Designing a minibinder for a PadR family regulator

A phenylalanine on one of the target's helices offers a nonpolar ring amid largely polar and charged neighbours. The target is a PadR family transcriptional regulator from Flavobacteriia, and the binder is a helical protein of 79 residues. Every structure here is predicted, and every binding outcome is inferred from those models without any measurement.

Target sequence: MDLKENEKKELDKLKIGQLVRSMMTIILERDLISEIEIQNLLKKDYSKFNFNVIFPILKKVDKKIPLKDNLLINGNPRYYAKPIENRKTEYLLTNEWKEYNREDFMNWLKRKVSDL

Starting binder: MLEEEGKELETYFDNLFGQGTDNSAKDIIYVLQKPKFLKVFKEYPELMFKVVEKGKKVFPKYKEEFEKAEKNFLKKLKQ

Structure prediction before any mutation:
């Protein structure tokens, strides 16, 4: 019982960027959300209204261009460099995390990844 | 601008209604209740009422949650 409270306390110590990177890696690599949900995360409007971010949560890696160029939006790196694989597709995760995004991310987790 | 954000929200809701899943219903309900969008819904209350009415029809399992979101909005609209 006290272990769950200690685990929540450990999660609260992570910066939002570290929290999101860790959780999204697990979610995508273990295939814990549906394809519909992944497609939602590729959309700018869904990302804006659910997470209060400017750019899509996920971006597909375009293998036709260098990875470093995949990270850019209008010349600025907006994605973390390490891809995350789900079902033979590589995705990039936005790096646009501020502490004010924490509540939206945690609520999204609660809705989409049951038994959390 | 409130008008443009209202149109973006309408498109967002339409897309989620088209998906028709329990998870899409939860996304709609979450956004309906976000304090950040209260000003948009006060300016365009017809958007709130349309989404709630459609939500109860498309997602009958979530009828009570849609009704709660509407009741909370009506209470805040009087302020």
């Amino acid at each position: 019982m006290d272990l769950k409270e200690n685990e929540k306390k450990e999660l609260d110590k992570l910066k939002i960027g570290q929290l999101v990177r860790s959780m999204m890696t697990i979610i995508l690599e273990r295939d814990l959300i549906s394809e519909i949900e992944i497609q939602n995360l590729l959309k700018k409007d869904y990302s804006k209204f659910n997470f209060n971010v400017i750019f899509p949560i996920l971006k597909k890696v375009d293998k036709k261009i260098p990875l470093k160029d995949n990270l850019l939006i209008n010349g600025n790196p907006r994605y973390y460099a390490k891809p995350i694989e789900n079902r033979k597709t590589e995705y990039l995760l936005t790096n646009e995390w501020k502490e004010y995004n924490r509540e939206d991310f945690m609520n999204w987790l609660k809705r989409k990844v049951s038994d959390l | 601008m409130l008008e443009e954000e209202g149109k973006e929200l309408e498109t967002y809701f339409d897309n989620l209604f088209g998906q028709g899943t329990d998870n899409s219903a939860k996304d709609i309900i979450y956004v309906l209740q976000k304090p950040k969008f209260l000003k948009v819904f006060k300016e365009y209350p017809e958007l709130m009422f349309k989404v709630v009415e459609k939500g109860k029809k498309v997602f009958p399992k979530y009828k009570e949650e849609f009704e709660k979101a509407e009741k909370n909005f009506l209470k805040k609209l009087k302020q």

That phenylalanine is target F49. The starting binder, our first current lead, surrounds it with side chains from helices 1, 2 and 3. All mutations are in the binder, and each round is built on and compared with the current lead.

Problem. Round 1 makes K26E in helix 2. What does reversing this charge do?

Solution. Predicted binding is reduced. K26 rests against target R111, whereas glutamate only grazes it, and binder N23 stops packing against target K112. Although the charges are now opposite, no salt bridge forms. The starting design remains the current lead.

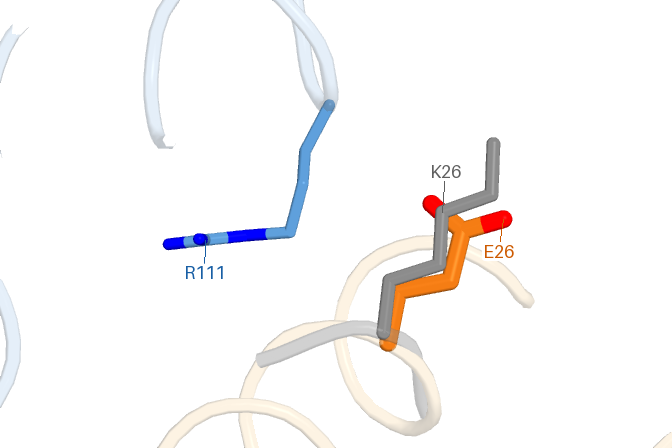
K26E beside target R111, with the old side chain gray, the new one orange and the target's residues blue. Throughout, dashed lines are the polar contacts of just the one model drawn; the text counts only contacts that most of the models share.

Problem. How does K36N, in helix 3, fare in round 2?

Solution. It improves predicted binding and is carried forward. Lysine hydrogen-bonds to target N52, which the shorter asparagine hardly reaches, so the contacts do not explain the gain.

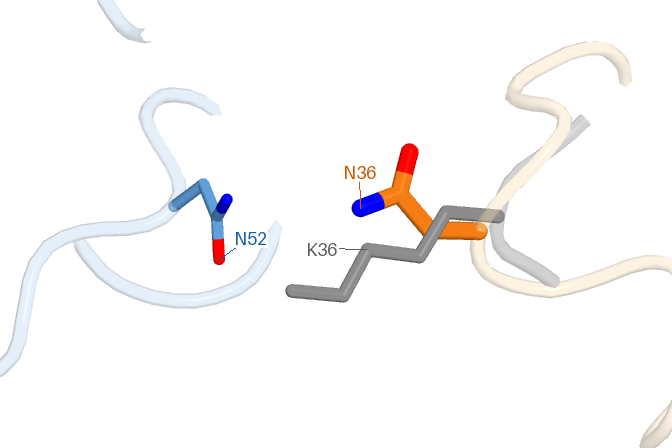
K36N beside target N52.

Problem. Round 3 combines E5R, L9F and Y12H in helix 1. What follows?

Solution. Predicted binding is greatly reduced, and all three are dropped. Binder position 5 trades a faint touch on target F49 for a positive charge near target K48, while position 9 stays against that ring. Histidine keeps Y12's packing with target Y46 and F49 but loses its hydrogen bond to target N50. Repulsion and the missing bond may both contribute.

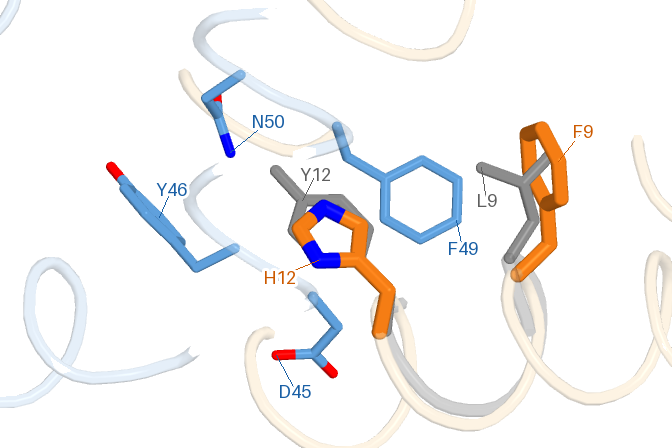
Y12H and L9F with target Y46, F49 and N50.

Problem. What comes of round 4, with Y12K and Q19Y in helix 1 and E70Q in helix 5?

Solution. Predicted binding is sharply reduced, so the current lead stands. The variant cannot be placed reliably on the target. It replaces Y12's aromatic ring as well as Q19, which touches target I36 and hydrogen-bonds to target N40; binder E70 has no stable contact to lose. The effects cannot be separated.

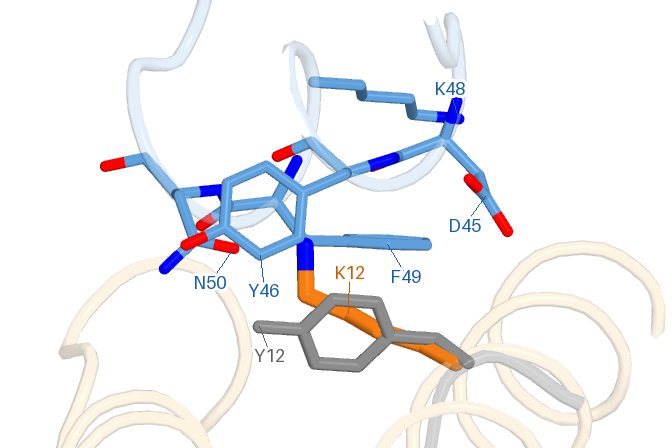
Y12K, overlaid on the earlier design's pose, with target Y46, F49 and N50.

Problem. Round 5 brings Y12I, Y30H in helix 2 and K34H in the following loop. What is the result?

Solution. Predicted binding is much reduced, and the set is discarded. In the current lead, Y30 hydrogen-bonds to target D104 and K34 forms a salt bridge with it. Changing both along with Y12 probably removes several anchors, though the variant's pose is too uncertain to tell.

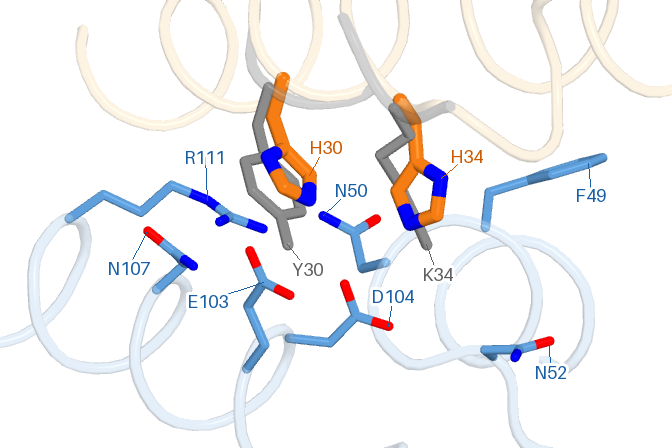
Y30H and K34H, overlaid on the earlier design's pose, with target F49, D104 and N107.

Problem. In round 6, how does K34R, an exchange of positive side chains, perform?

Solution. It greatly reduces predicted binding, so lysine stays. Arginine retains both the hydrogen bond to the target's F49 backbone and the salt bridge to target D104, and binder Y30 even gains a hydrogen bond to target N107. These contacts leave the loss unexplained.

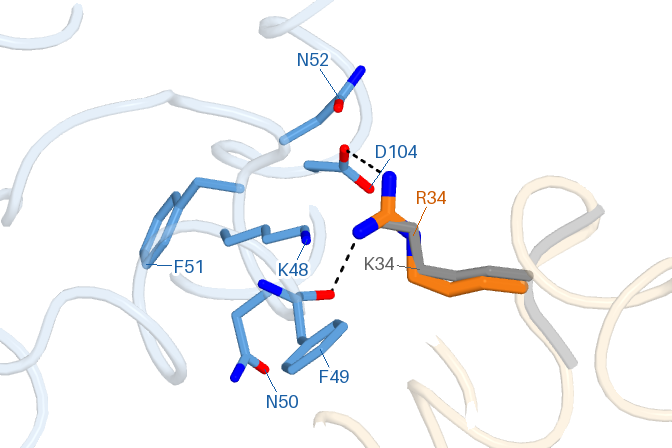
K34R with target F49 and D104.

Problem. Round 7 puts a ring into helix 1 with E8F. What happens?

Solution. Predicted binding is strongly reduced, and E8 is retained. Glutamate forms a salt bridge with target K48 and touches target F49. Phenylalanine lies against both and against target D45, which gains a hydrogen bond from binder N15. The additions apparently cannot make up for the lost charge pair.

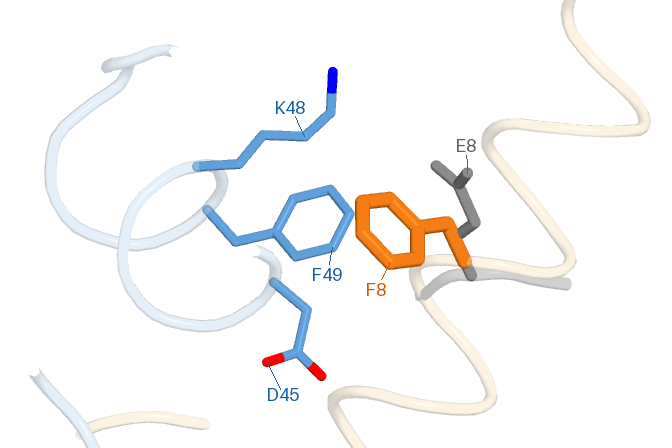
E8F with target D45, K48 and F49.

Problem. What does the loop mutation K34Y do in round 8?

Solution. It reduces predicted binding by a wide margin and is set aside. No dependable pose emerges. A neutral tyrosine cannot form lysine's salt bridge to target D104, though round 6 suggests that shape matters here as well as charge.

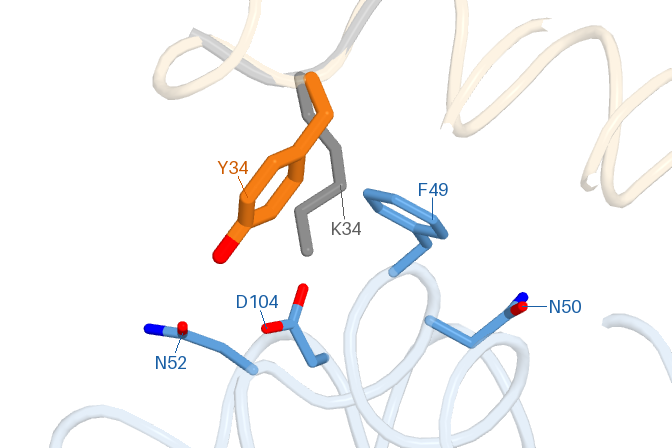
K34Y, overlaid on the earlier design's pose, with target F49 and D104.

Problem. Round 9 alters helix 2 with N23E, S24A and K26F. How does it compare?

Solution. Predicted binding is greatly reduced, and none is kept. Binder position 23 still lies against target K112 but loses its backbone hydrogen bond to it, and position 24 loses a faint contact there. Phenylalanine, like K26, leans on target R111. The missing bond is a plausible cause, but it is not isolated.

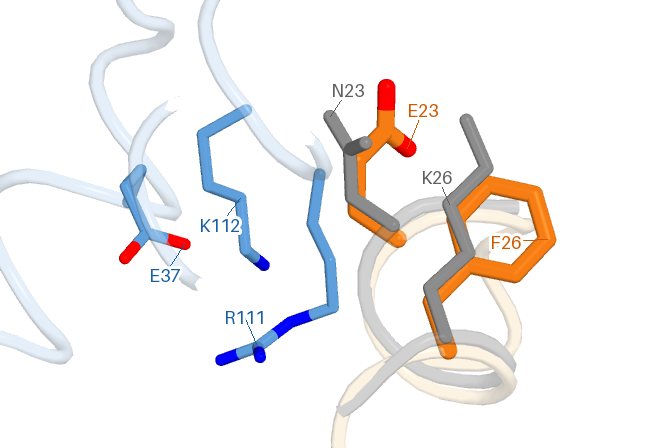
N23E and K26F with target E37, R111 and K112.

Problem. Round 10 tries Y30L in helix 2. What is the effect?

Solution. Predicted binding is sharply reduced, so Y30 stays. Tyrosine lies along target N107 and R111 and hydrogen-bonds to target D104; with leucine, the binder's placement becomes uncertain. Leucine has neither a flat ring nor a hydroxyl, and either could matter.

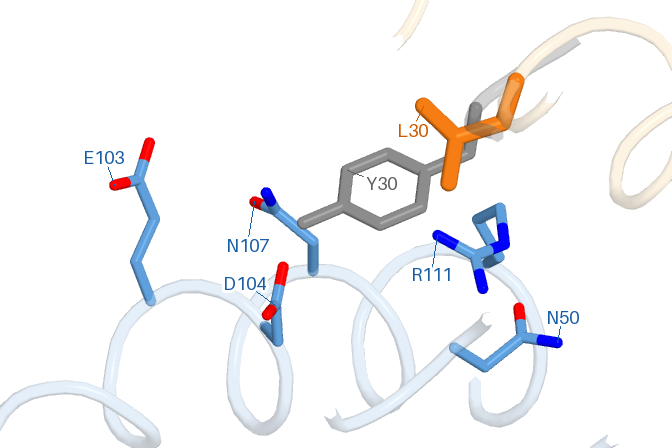
Y30L with target D104, N107 and R111.

Problem. How does Y12L, alone in helix 1, fare in round 11?

Solution. A large reduction in predicted binding rules it out. Leucine nestles against target D45, Y46 and F49 but cannot make tyrosine's hydrogen bond to target N50, and binder V31 loses its packing with target F49. Nonpolar bulk alone seems insufficient here.

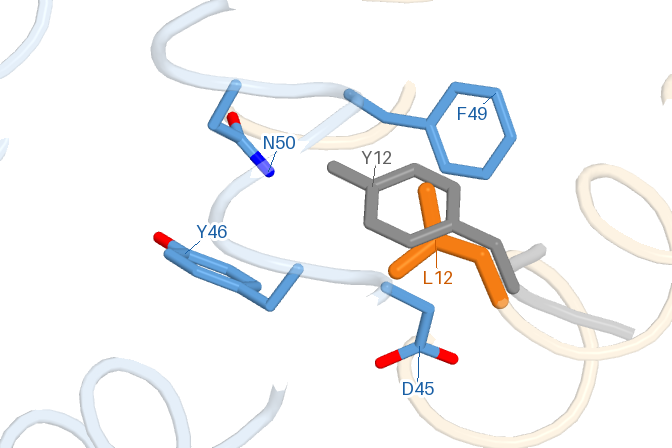
Y12L with target D45, Y46, F49 and N50.

Problem. Round 12 makes V31Q in helix 2. What does a polar side chain do here?

Solution. Predicted binding is strongly reduced, and valine remains. Both residues touch target F49, and glutamine adds a hydrogen bond to its backbone, but binder K26 no longer rests on target R111. The longer side chain may disturb how helix 2 sits.

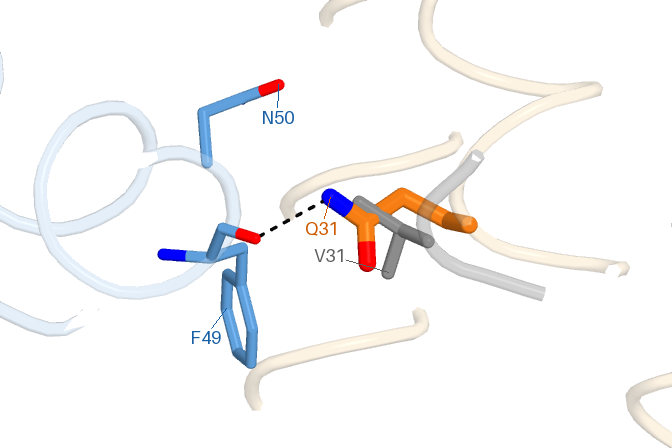
V31Q with target F49 and N50.

Problem. What follows from K26R, in helix 2, in round 13?

Solution. Predicted binding is essentially unchanged, and the current lead keeps lysine. Arginine lies against target R111 as lysine does. Together with round 1, this suggests that a long side chain suits this spot despite the like charges.

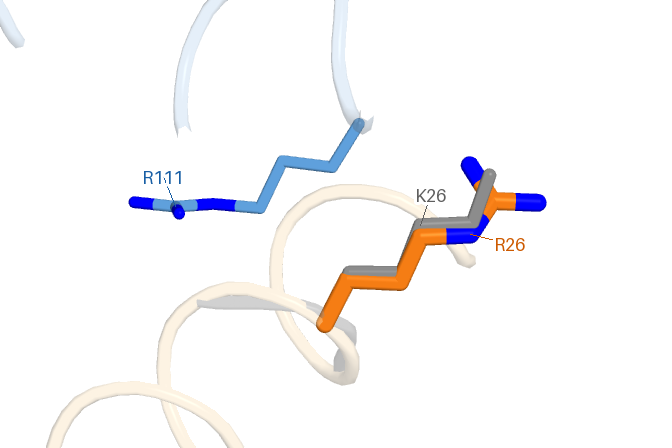
K26R beside target R111.

Problem. Round 14 introduces E8W in helix 1. How does the larger ring do?

Solution. It greatly reduces predicted binding and is dropped. Tryptophan covers target D45, K48 and F49, and binder Y30 gains a hydrogen bond to target N107. As with E8F, losing the salt bridge to target K48 is the likely cost.

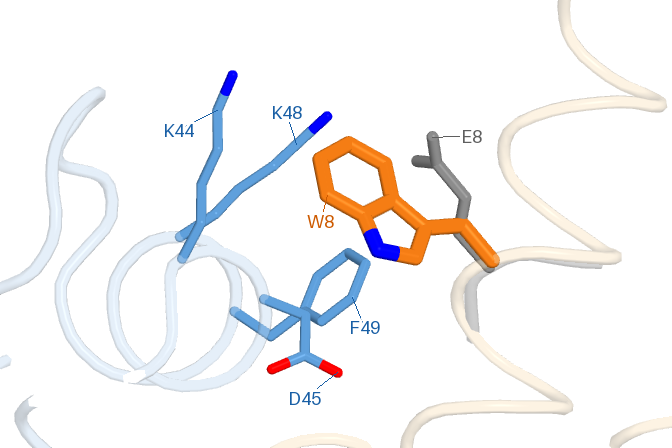
E8W with target D45, K48 and F49.

Problem. Round 15 joins N23D and D27Q in helix 2 with K34H in the loop. What results?

Solution. Predicted binding is much reduced, and the current lead holds. The variant has no trustworthy pose. Binder D27 ordinarily forms salt bridges with target R111 and K112 and hydrogen bonds with target Y46 and N50. Neutralizing it while replacing K34 probably breaks important charge pairs, but no single mutation can be blamed.

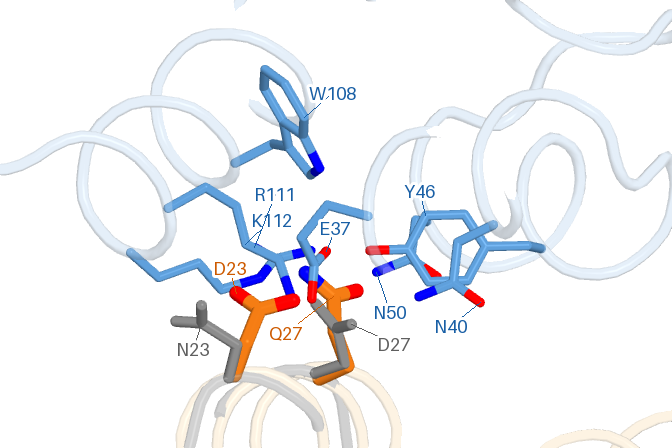
D27Q and N23D, overlaid on the earlier design's pose, with target Y46, R111 and K112.

Problem. What does M48K, in helix 4, do in round 16?

Solution. Predicted binding is improved, and this variant becomes the current lead. Neither methionine nor lysine makes lasting contact with the target, although binder V31 now touches target N50. Any benefit is presumably indirect.

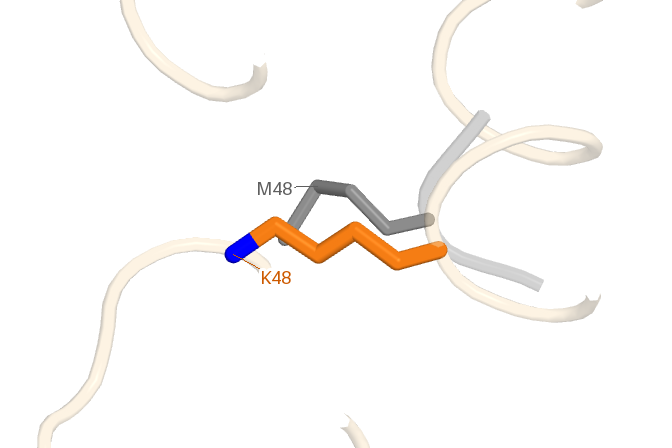
M48K, with no target residue near enough to draw.

Problem. Round 17 combines E5Q and Y12K in helix 1 with S24F in helix 2. How does it fare?

Solution. Predicted binding is sharply reduced, and the trio is discarded. The model cannot settle the variant on the target. Binder E5 only brushes target F49 and S24 has no stable contact, so losing Y12's ring and hydrogen bond is a natural suspect, though new bulk at position 24 could also interfere.

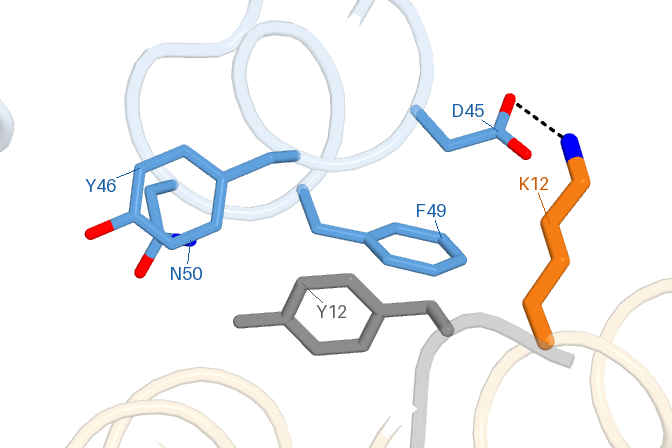
Y12K with target Y46, F49 and N50.

Problem. Round 18 makes M1S at the chain's start, N23D in helix 2 and F37I in helix 3. What happens?

Solution. Together they improve predicted binding, and all three join the current lead. Binder position 1 has no stable target contact either way. Aspartate keeps asparagine's packing and backbone hydrogen bond with target K112, despite the nearby negative charge of target E37. Isoleucine takes over F37's contact with target F49, and binder Y12 gains packing against target N50. Which mutation helps is unresolved.

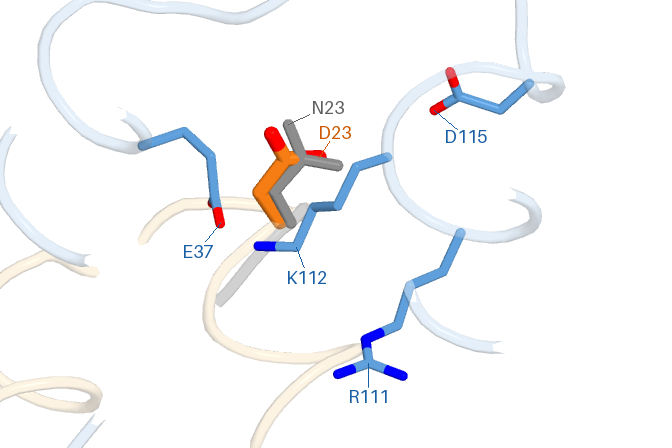
N23D with target E37, R111 and K112.

Problem. In round 19, what is the effect of D23L in helix 2?

Solution. Predicted binding is greatly reduced, so aspartate stays. Leucine removes the like charge near target E37, yet no reliable pose is found. A short polar residue may better support the backbone hydrogen bond with target K112.

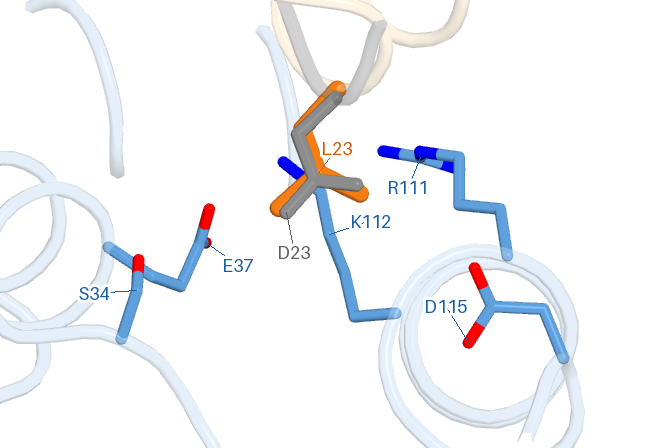
D23L, overlaid on the earlier design's pose, with target E37 and K112.

The best design overall comes from round 18 and carries M1S, N23D, K36N, F37I and M48K. Its predicted binding is greatly improved over the start, and its interface is modelled with confidence.

Final binder: SLEEEGKELETYFDNLFGQGTDDSAKDIIYVLQKPNILKVFKEYPELKFKVVEKGKKVFPKYKEEFEKAEKNFLKKLKQ

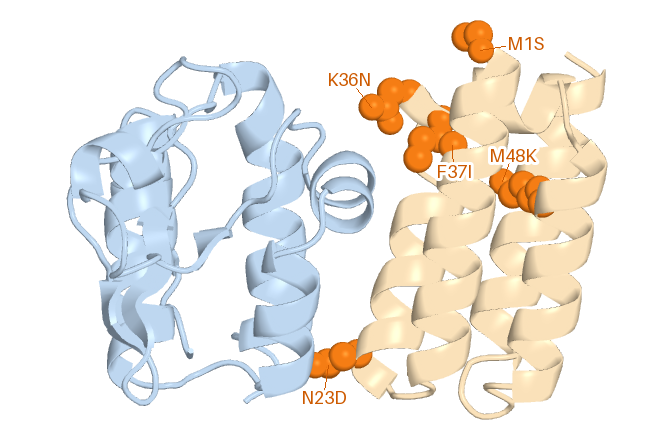
The final complex, with the target pale blue, the binder pale orange and side chains that differ from the start as orange spheres.

For this target, the predictions favor enclosing its F49 with binder L9, Y12, V31 and a nonpolar residue at 37, then matching the polar groups around it. They favor tyrosines at binder positions 12 and 30, which combine packing with hydrogen bonds to target N50 and D104, respectively. The preferred charge pairs are binder E8 with target K48, binder K34 with target D104 and, on less direct evidence, binder D27 with target R111 and K112. Asparagine or aspartate suits binder position 23, and lysine or arginine suits 26.

The predictions argue against trading the binder's salt bridges for aromatic rings, replacing either tyrosine with leucine, or placing leucine at 23, glutamine at 31 or even arginine at 34. They leave more room for change at the edge of the interface and beyond it, provided the central contacts stay in place.